# Substitutions in an antibody against a stress-response A/B barrel protein

The target is a stress-response A/B barrel domain-containing protein from leotiomyceta, possibly a single domain of it: MSSGYVKRTTLFKIPEKNIDLVLKQYEVLRKTAVKDGKPYIVSNVARRITNTSSPLSEGFTISSQSVFRSKEDHDFYDKECPAHAELKKVTGSVRTGIMTVVTEGEWPEPKL

The starting binder is an antibody Fv: VH: QVQLQESGPGLVAPSQSLSITCTVSGFSLTQYDVNWVRQPPGKGLEWLGMIDYDGDIGYNSALKSRLSISKDNSKSQVFLKMNSLHTDDTARYYCARGLGAPGSYWGQGTTLTVSS VL: DIVLTQSPASLSASVGETVTITCRASGNVKFYFAWYQQKQGKSPQLLVYSTDNLEDGVPSRFSGSGSGTQYSLKINSLQPEDFGSYYCQHSYSDPYTFGGGTKLEIK

Structure prediction before any mutation:
């Protein structure tokens, strides 16, 4: 079993008028996040949640999925990354809810 | 029923240290930031610092050398410590969930008097 | 530090009037700007966050606006419960700072 990759999913409750602001900051994150001067985030995708009218989405409006090579890289993202700190400043100013879960698995995802 | 409640010593002599505990209920410290703000009698508000949901800490740079903020997520407590107290530190001290962010709640505050 | 210059320091207005409180920042704070109401002897309460977002439960007669270095809180159709002090606040950079406050008296 591969245990190398760490996967982080974060959901936000962001008011509609601020969604594009947050998505733009995720673009900044993807361009500027470095560890020891090098890009280290394997993948990040951030998108609008489309089933916001359903109770199943529980009021969340943005989904972000990130992949890291190791627990050490995830811990750097979580505690030390300046680009992530700038993202947290933006999301913290407008979010009304947040949920973050962390899992482990293969990357790329297994093909069906 | 979100609540925050500050608990502190009330009266402290100059040069001593302050410890204030903010006890929270109705929410998790792993999902919300907590800020410390003070208000001298009859005066405005001054931000002291914050600890975010991830445990990252920011301090008012003018006070940073005297401040320490920490938390215990499992006890639902946030701690403010301040060394080398002056009479100018006399104020009402608040902890607040968020600052300039939605879902804001403040404690009732606790008064600190710094006097000989 | 970014200094917030809030004006007026005090004002009196009648129930039903519309008032505007302004705040000028010594540097660009972008949208990281908020307004609070504080009743005598009580903790501050958030009215507006991120320039123009109304906190849940705040009456729609309150509105915020601004950009860059100039920000305003507008209160339409003043009610008796609106008296108290109002503070602007930025969270753009450390330290976060507050304006000097505006005391609103309803008369």
């Amino acid at each position: 079993m591969s245990s190398g990759y760490v996967k982080r999913t974060t959901l936000f409750k962001i008011p509609e008028k601020n969604i594009d602001l947050v998505l733009k900051q995720y673009e900044v994150l993807r361009k500027t996040a470095v560890k020891d001067g090098k890009p280290y985030i394997v993948s990040n995708v951030a998108r609008r949640i489309t089933n916001t009218s359903s109770p199943l989405s529980e009021g969340f409006t943005i989904s972000s999925q990130s992949v890291f090579r190791s627990k050490e890289d995830h811990d750097f993202y979580d505690k030390e990354c300046p680009a992530h700190a700038e993202l947290k400043k933006v999301t913290g100013s407008v979010r009304t809810g947040i949920m973050t879960v962390v899992t482990e698995g293969e990357w790329p995802e297994p093909k069906l | 029923q979100v609540q925050l409640q500050e608990s502190g010593p009330g009266l402290v002599a100059p040069s001593q240290s302050l410890s204030i505990t903010c006890t929270v209920s109705g929410f998790s410290l792993t999902q919300y930031d907590v800020n410390w703000v003070r208000q001298p009698p009859g005066k405005g508000l001054e931000w002291l610092g914050m600890i975010d949901y991830d445990g990252d800490i920011g301090y008012n740079s003018a006070l940073k050398s005297r401040l320490s903020i920490s938390k215990d997520n499992s006890k639902s407590q946030v701690f403010l410590k301040m060394n080398s107290l002056h009479t100018d530190d006399t104020a009402r001290y608040y902890c607040a969930r968020g600052l300039g962010a939605p879902g804001s709640y403040w404690g009732q505050g606790t008064t600190l008097t710094v006097s000989s | 530090d970014i200094v917030l210059t809030q004006s007026p320091a005090s004002l009196s207005a009648s129930v039903g009037e519309t008032v505007t409180i302004t705040c000028r920042a010594s540097g660009n704070v972008k949208f990281y700007f908020a307004w609070y109401q504080q009743k005598q002897g009580k903790s501050p309460q958030l009215l507006v966050y991120s320039t123009d977002n109304l906190e849940d439960g705040v009456p729609s007669r309150f509105s915020g606006s601004g950009s860059g270095t100039q920000y305003s809180l507008k209160i339409n159709s003043l009610q008796p419960e609106d008296f108290g002090s109002y503070y602007c606040q930025h969270s753009y950079s450390d330290p976060y700072t507050f304006g000097g406050g505006t005391k609103l008296e309803i008369k």

The site spans target residues in helices (K17, N18, L21, D78, K79, K89, V90, G92 to V94), strands (K13, T96 to I98) and loops (P15, R95). Binder residues are marked heavy or light and numbered sequentially along each chain; unmarked residues are the target's. Each trial is compared with the incumbent, the best design so far. All structures and outcomes are computed, and only experiments could confirm them.

## Trial 1

Problem: Heavy D33 in CDR-H1 forms a salt bridge with R95, and heavy A101 in CDR-H3 grazes G92 and S93. Does the heavy D33A + A101P variant gain or lose predicted affinity?

Solution: It loses a great deal, and no reliable pose emerges. Alanine cannot pair with R95, and proline restricts the loop backbone, so either could be responsible.

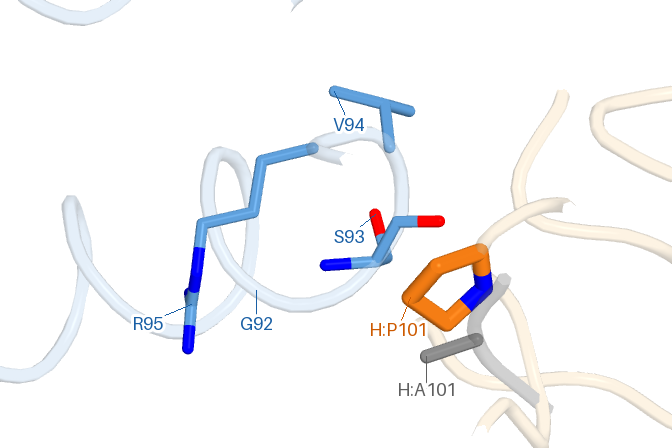
Heavy A101P near target G92 to R95, with the old side chain gray, the new one orange and target residues blue. Here and below, any dashes link polar atoms that lie close in one sampled model; some don't hold up in repeat predictions, and the text doesn't count them.

## Trial 2

Problem: Light Y32 in CDR-L1 rests against K89, V90 and S93. Does light Y32L help or hurt predicted binding?

Solution: It hurts, leaving the pose uncertain. Branched leucine probably cannot cover these three residues as a flat aromatic ring does.

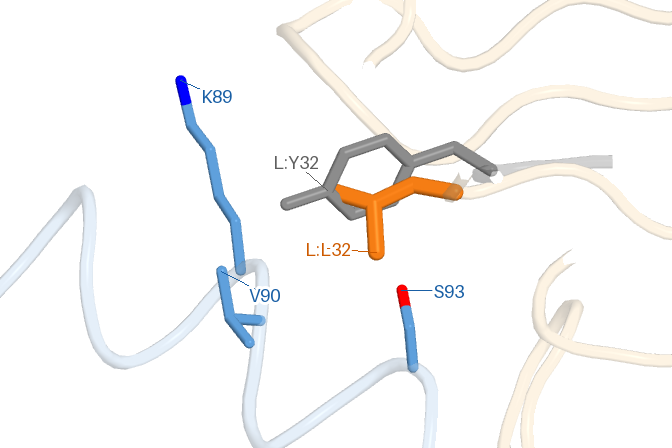
Light Y32L beside target K89, V90 and S93.

## Trial 3

Problem: Heavy D33 pairs with R95. Is heavy D33E predicted to make the antibody bind better?

Solution: No, predicted binding is far worse, with no dependable pose. Glutamate keeps the charge but is one carbon longer, which suggests that the salt bridge needs aspartate's particular reach.

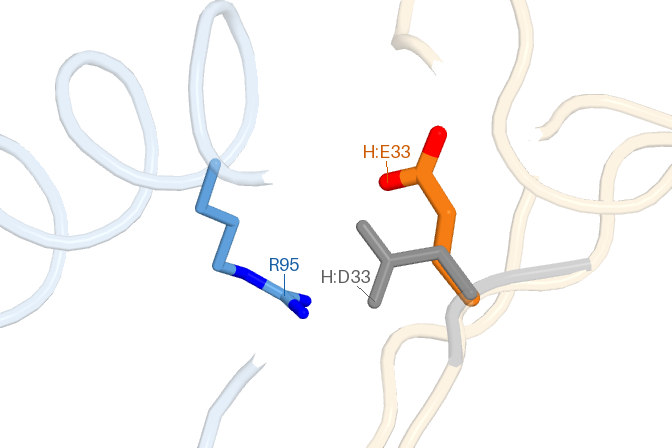
Heavy D33E near target R95, overlaid on the earlier design's pose.

## Trial 4

Problem: Light S50 in CDR-L2 hydrogen-bonds to the S93 backbone. Is the light S50Y variant expected to gain or lose affinity?

Solution: It gains predicted affinity and becomes the incumbent. The tyrosine gives up the hydrogen bond but lies against L21, S93 and V94, while heavy Q31 gains a hydrogen bond to the I98 backbone. The larger side chain probably helps by covering nonpolar surface beyond serine's reach.

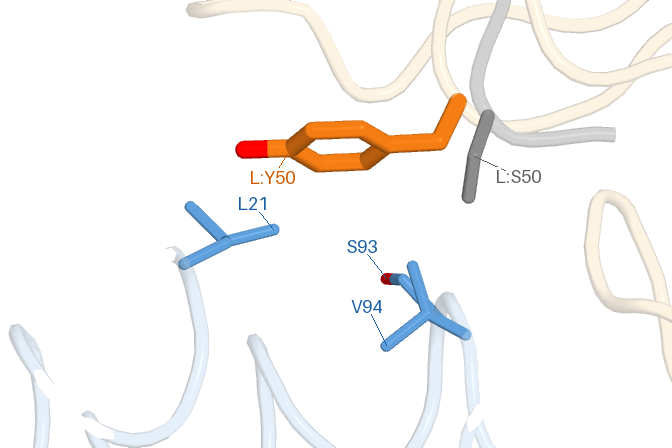
Light S50Y with target L21, S93 and V94.

## Trial 5

Problem: Heavy Q31 in CDR-H1 hydrogen-bonds to the I98 backbone, and heavy A101 now sits against S93. Does heavy Q31D + A101P help or hurt modelled binding?

Solution: It hurts badly, and the complex cannot be placed with confidence. Aspartate lacks glutamine's length and its side-chain hydrogen-bond donor. The proline also figures in the loss in trial 1, but neither trial isolates it.

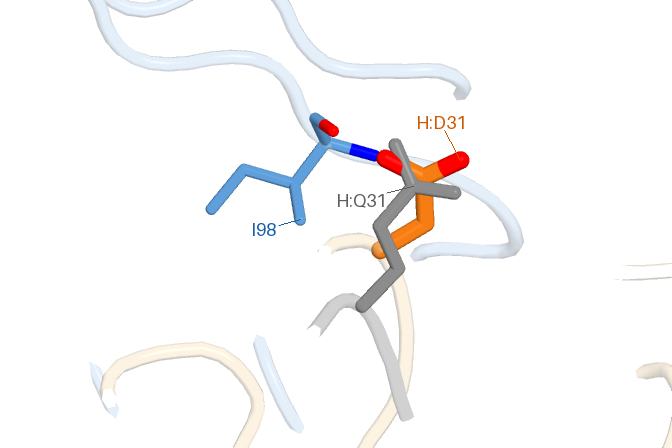
Heavy Q31D beside target I98.

## Trial 6

Problem: In CDR-L2, light T51 has no lasting target contact, while light D52 holds K17 through a backbone hydrogen bond and a salt bridge. Should light T51V + D52S improve predicted binding?

Solution: No, it falls sharply, and the pose is unresolved. Losing the charge opposite K17 is a plausible cause, although valine could also disturb the loop.

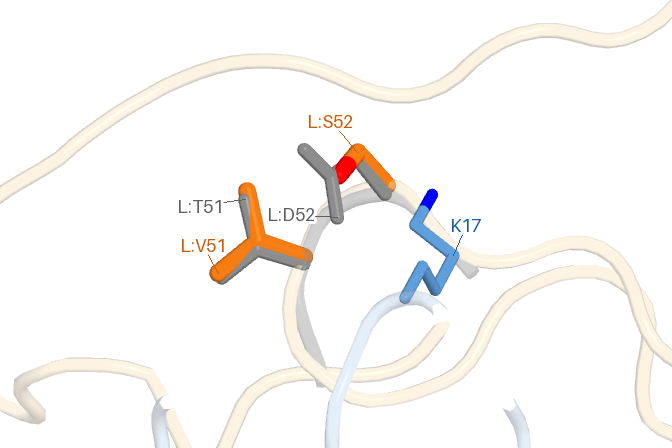
Light T51V + D52S near target K17, overlaid on the earlier design's pose.

## Trial 7

Problem: Light Y50 covers L21, S93 and V94, and light D52 pairs with K17. Does light Y50S + D52S gain or lose computed affinity?

Solution: It loses heavily, again without a trustworthy pose. The pair undoes the gain of trial 4 and removes the acid facing K17, so both substitutions may contribute.

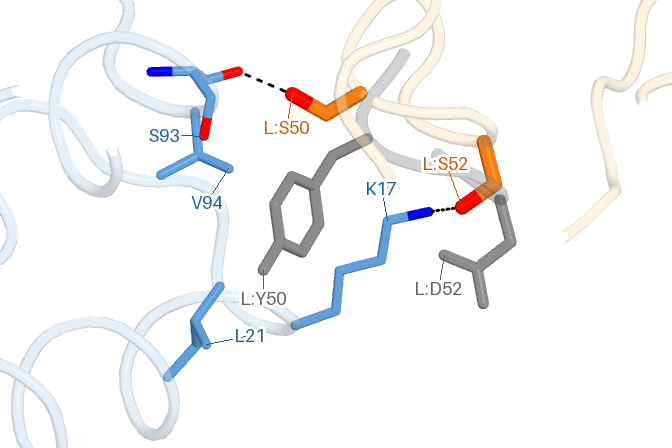
Light Y50S + D52S with target K17, L21, S93 and V94.

## Trial 8

Problem: Heavy D56 in CDR-H2 forms a salt bridge with K88, and heavy P102 in CDR-H3 presses on V94 and T96. Is heavy D56N + P102S predicted to help or hurt?

Solution: It hurts greatly, and no firm pose is found. Asparagine removes a charge, while serine replaces a rigid, nonpolar ring with a small polar group. Their effects cannot be separated here.

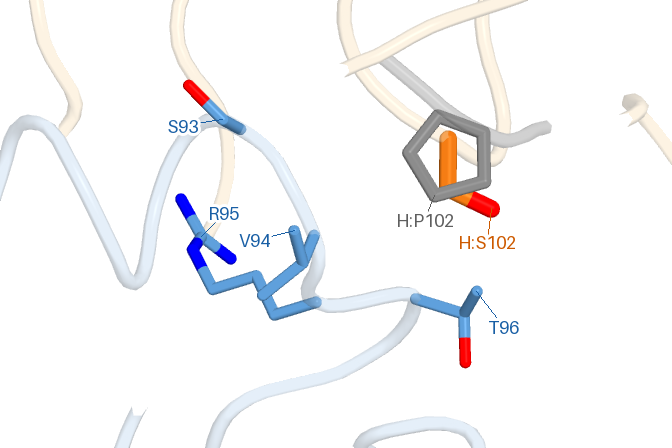
Heavy P102S near target S93 to T96.

## Trial 9

Problem: Heavy A101 sets its methyl group against S93. Does heavy A101Y make the antibody bind better in the model?

Solution: No, modelled binding is much worse, with no convincing pose. This part of CDR-H3 probably lies too close to the target to accommodate a large ring.

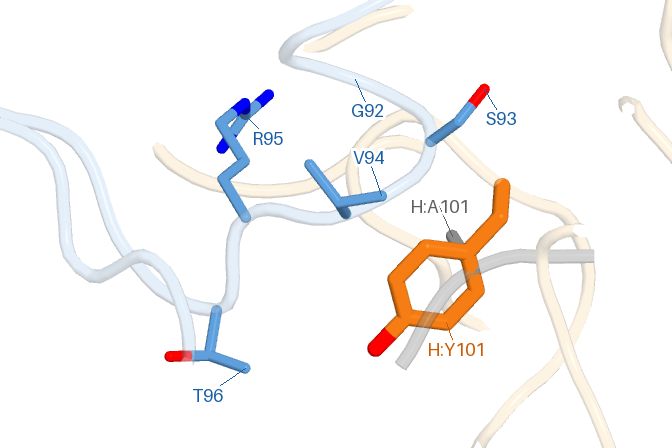
Heavy A101Y near target G92 to T96, overlaid on the earlier design's pose.

## Trial 10

Problem: Heavy Y32 in CDR-H1 hydrogen-bonds to the T96 backbone, and heavy G100 in CDR-H3 brushes S93. Does the heavy Y32V + G100P variant gain or lose predicted affinity?

Solution: It gains, and replaces the incumbent. The valine only skims T96 and the proline only skims S93, so their own contacts do not explain the result. Elsewhere, heavy Q31 switches to a backbone-to-backbone hydrogen bond with I98, heavy P102 reaches P15, and light Y49 hydrogen-bonds to N18. The pair may let the loops settle differently.

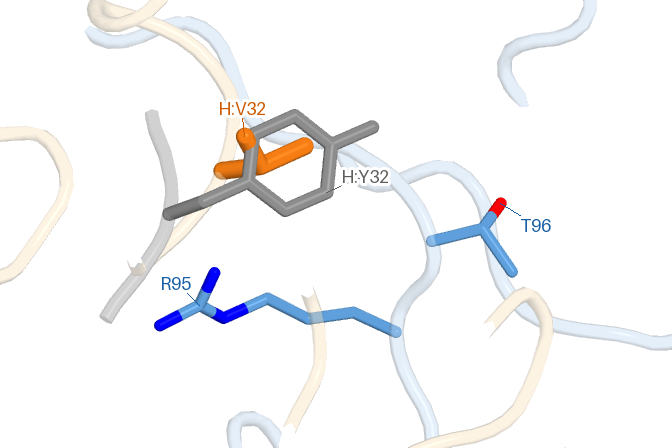
Heavy Y32V beside target R95 and T96.

## Trial 11

Problem: Heavy P100 lightly touches S93, and light Y50 now lies on L21 and V94. Does heavy P100G + light Y50R help or hurt predicted binding?

Solution: It helps greatly, giving a new incumbent. The glycine still only brushes S93, but the arginine both rests on L21 and hydrogen-bonds to S93. Heavy R97 gains a hydrogen bond to the T96 backbone and light Y92 settles against K89, while light Y32 lets go of V90 and light Y49 of V94. Arginine's hydrocarbon stem and polar tip seem suited to this mixed surface, though restored flexibility in CDR-H3 may share the credit.

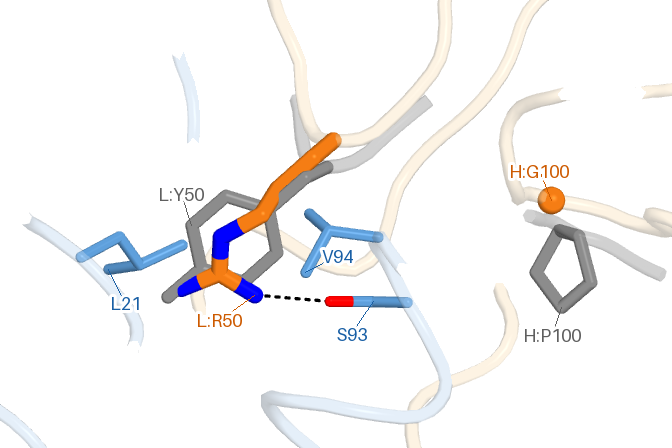
Light Y50R and heavy P100G with target L21, S93 and V94.

## Trial 12

Problem: Heavy Q31 bonds backbone to backbone with I98. Light Y92 in CDR-L3 leans on K89 and hydrogen-bonds to it through its own backbone. Is heavy Q31D + light Y92F expected to improve binding?

Solution: No, predicted binding drops steeply. The aspartate merely grazes R95, G97 and I98, and the phenylalanine keeps the hydrogen bond but not the packing. Also lost are the contacts of heavy R97 with T96, heavy P102 with P15 and light Y49 with N18. Such scattered losses suggest that the whole antibody shifts, and either substitution could be the cause.

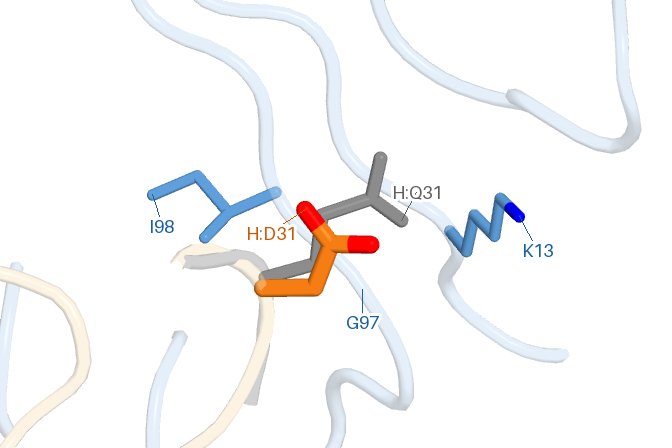
Heavy Q31D near target K13, G97 and I98.

## Trial 13

Problem: Light Y32 contacts K89 and S93, while light R50 rests on L21 and hydrogen-bonds to S93. Does light Y32F + R50Y gain or lose modelled affinity?

Solution: It loses by a wide margin. The phenylalanine covers K89, V90 and S93, the tyrosine covers L21 and V94, and light Y49 regains V94. However, the hydrogen bonds from light position 50 to S93 and from heavy R97 to T96 disappear. Added packing apparently cannot replace them. This supports a role for the arginine, although the loss of the light Y32 hydroxyl may also matter.

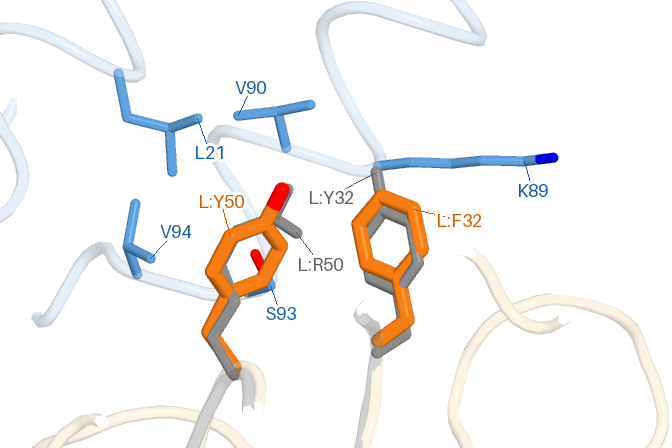
Light Y32F + R50Y with target L21, K89, V90, S93 and V94.

## Trial 14

Problem: Heavy G103 in CDR-H3 just reaches T96, and light Y92 both packs against and hydrogen-bonds to K89. Does heavy G103R + light Y92V help or hurt computed binding?

Solution: It hurts. The arginine adds packing against T96, while the valine keeps only the backbone bond to K89. Reduced cover for the lysine may outweigh the new contact, or the loop may need glycine's flexibility.

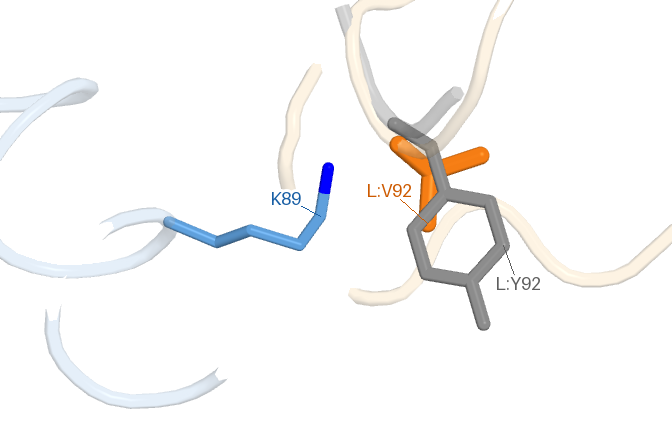
Light Y92V beside target K89.

## Trial 15

Problem: Heavy D33 forms its salt bridge with R95, and heavy D56 now only brushes K79. Does heavy D33Q + D56P strengthen predicted binding?

Solution: No, it weakens it considerably. Neither new residue holds a stable target contact, and heavy R97 loses its bond to T96. Heavy D52 takes over the salt bridge with R95, apparently without making up the deficit. Together with trial 3, this points to a need for aspartate at heavy position 33, though the proline may also distort CDR-H2.

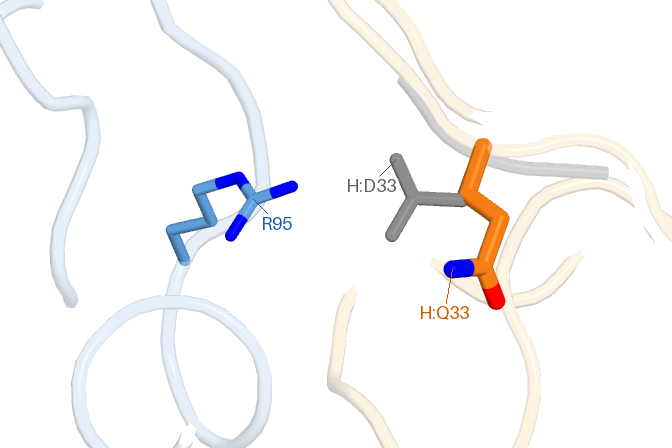
Heavy D33Q beside target R95.

## Trial 16

Problem: Heavy Y53 in CDR-H2 lies across R95 and I98, and heavy G103 makes faint contact with T96. Is heavy Y53W + G103Y predicted to gain or lose affinity?

Solution: It loses a great deal, and no credible pose remains. Both substitutions add bulk along the same stretch of target, so crowding by either is a reasonable guess.

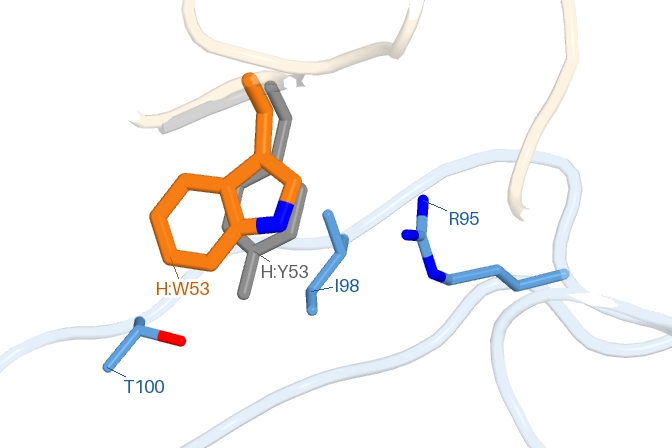
Heavy Y53W near target R95, I98 and T100, overlaid on the earlier design's pose.

## The final design

The best design comes from trial 11. It carries heavy Y32V and light S50R, with heavy position 100 back to glycine. Its interface is confidently modelled, and it is predicted to bind far better than the starting antibody.

Its sequence is: VH: QVQLQESGPGLVAPSQSLSITCTVSGFSLTQVDVNWVRQPPGKGLEWLGMIDYDGDIGYNSALKSRLSISKDNSKSQVFLKMNSLHTDDTARYYCARGLGAPGSYWGQGTTLTVSS VL: DIVLTQSPASLSASVGETVTITCRASGNVKFYFAWYQQKQGKSPQLLVYRTDNLEDGVPSRFSGSGSGTQYSLKINSLQPEDFGSYYCQHSYSDPYTFGGGTKLEIK

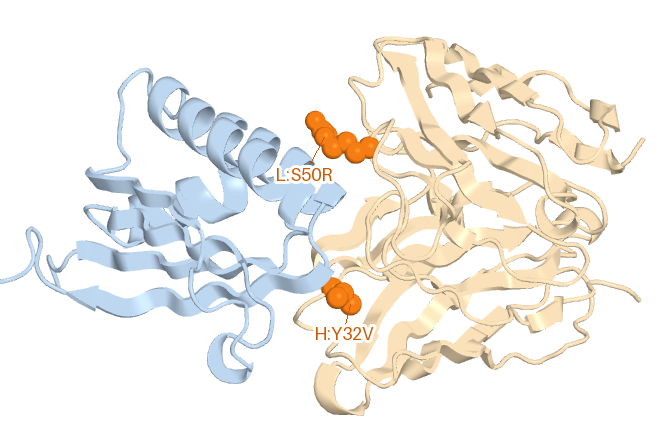
The final complex, with the target pale blue, the binder pale orange and side chains that differ from the start as orange spheres.

## What this target wants

On the heavy chain, the predictions favor a close fit along target residues S93 to I98. That means aspartate at heavy 33 opposite R95, small alanine at heavy 101 against S93, and proline at heavy 102 against P15, V94 and T96. Heavy Y53 covers R95 and I98, while heavy Q31 and heavy R97 hydrogen-bond to the backbone of I98 and T96, respectively. Valine at heavy 32 belongs to the favored combination, but is never tested alone.

On the light chain, they favor a long side chain at position 50 that can both cover L21 and bond to S93, as arginine does. Tyrosines at light 32 and 92 lie against K89, and light Y49, N53 and L54 supply hydrogen bonds to N18 and K17.

The clearest things to avoid, each predicted to weaken binding on its own, are glutamate at heavy 33, tyrosine at heavy 101 and leucine at light 32. Heavy Q31D, heavy A101P, light D52S, bulk at heavy 103 and replacements for light Y92 also recur in predicted losses, but always alongside another substitution, so their individual costs remain uncertain.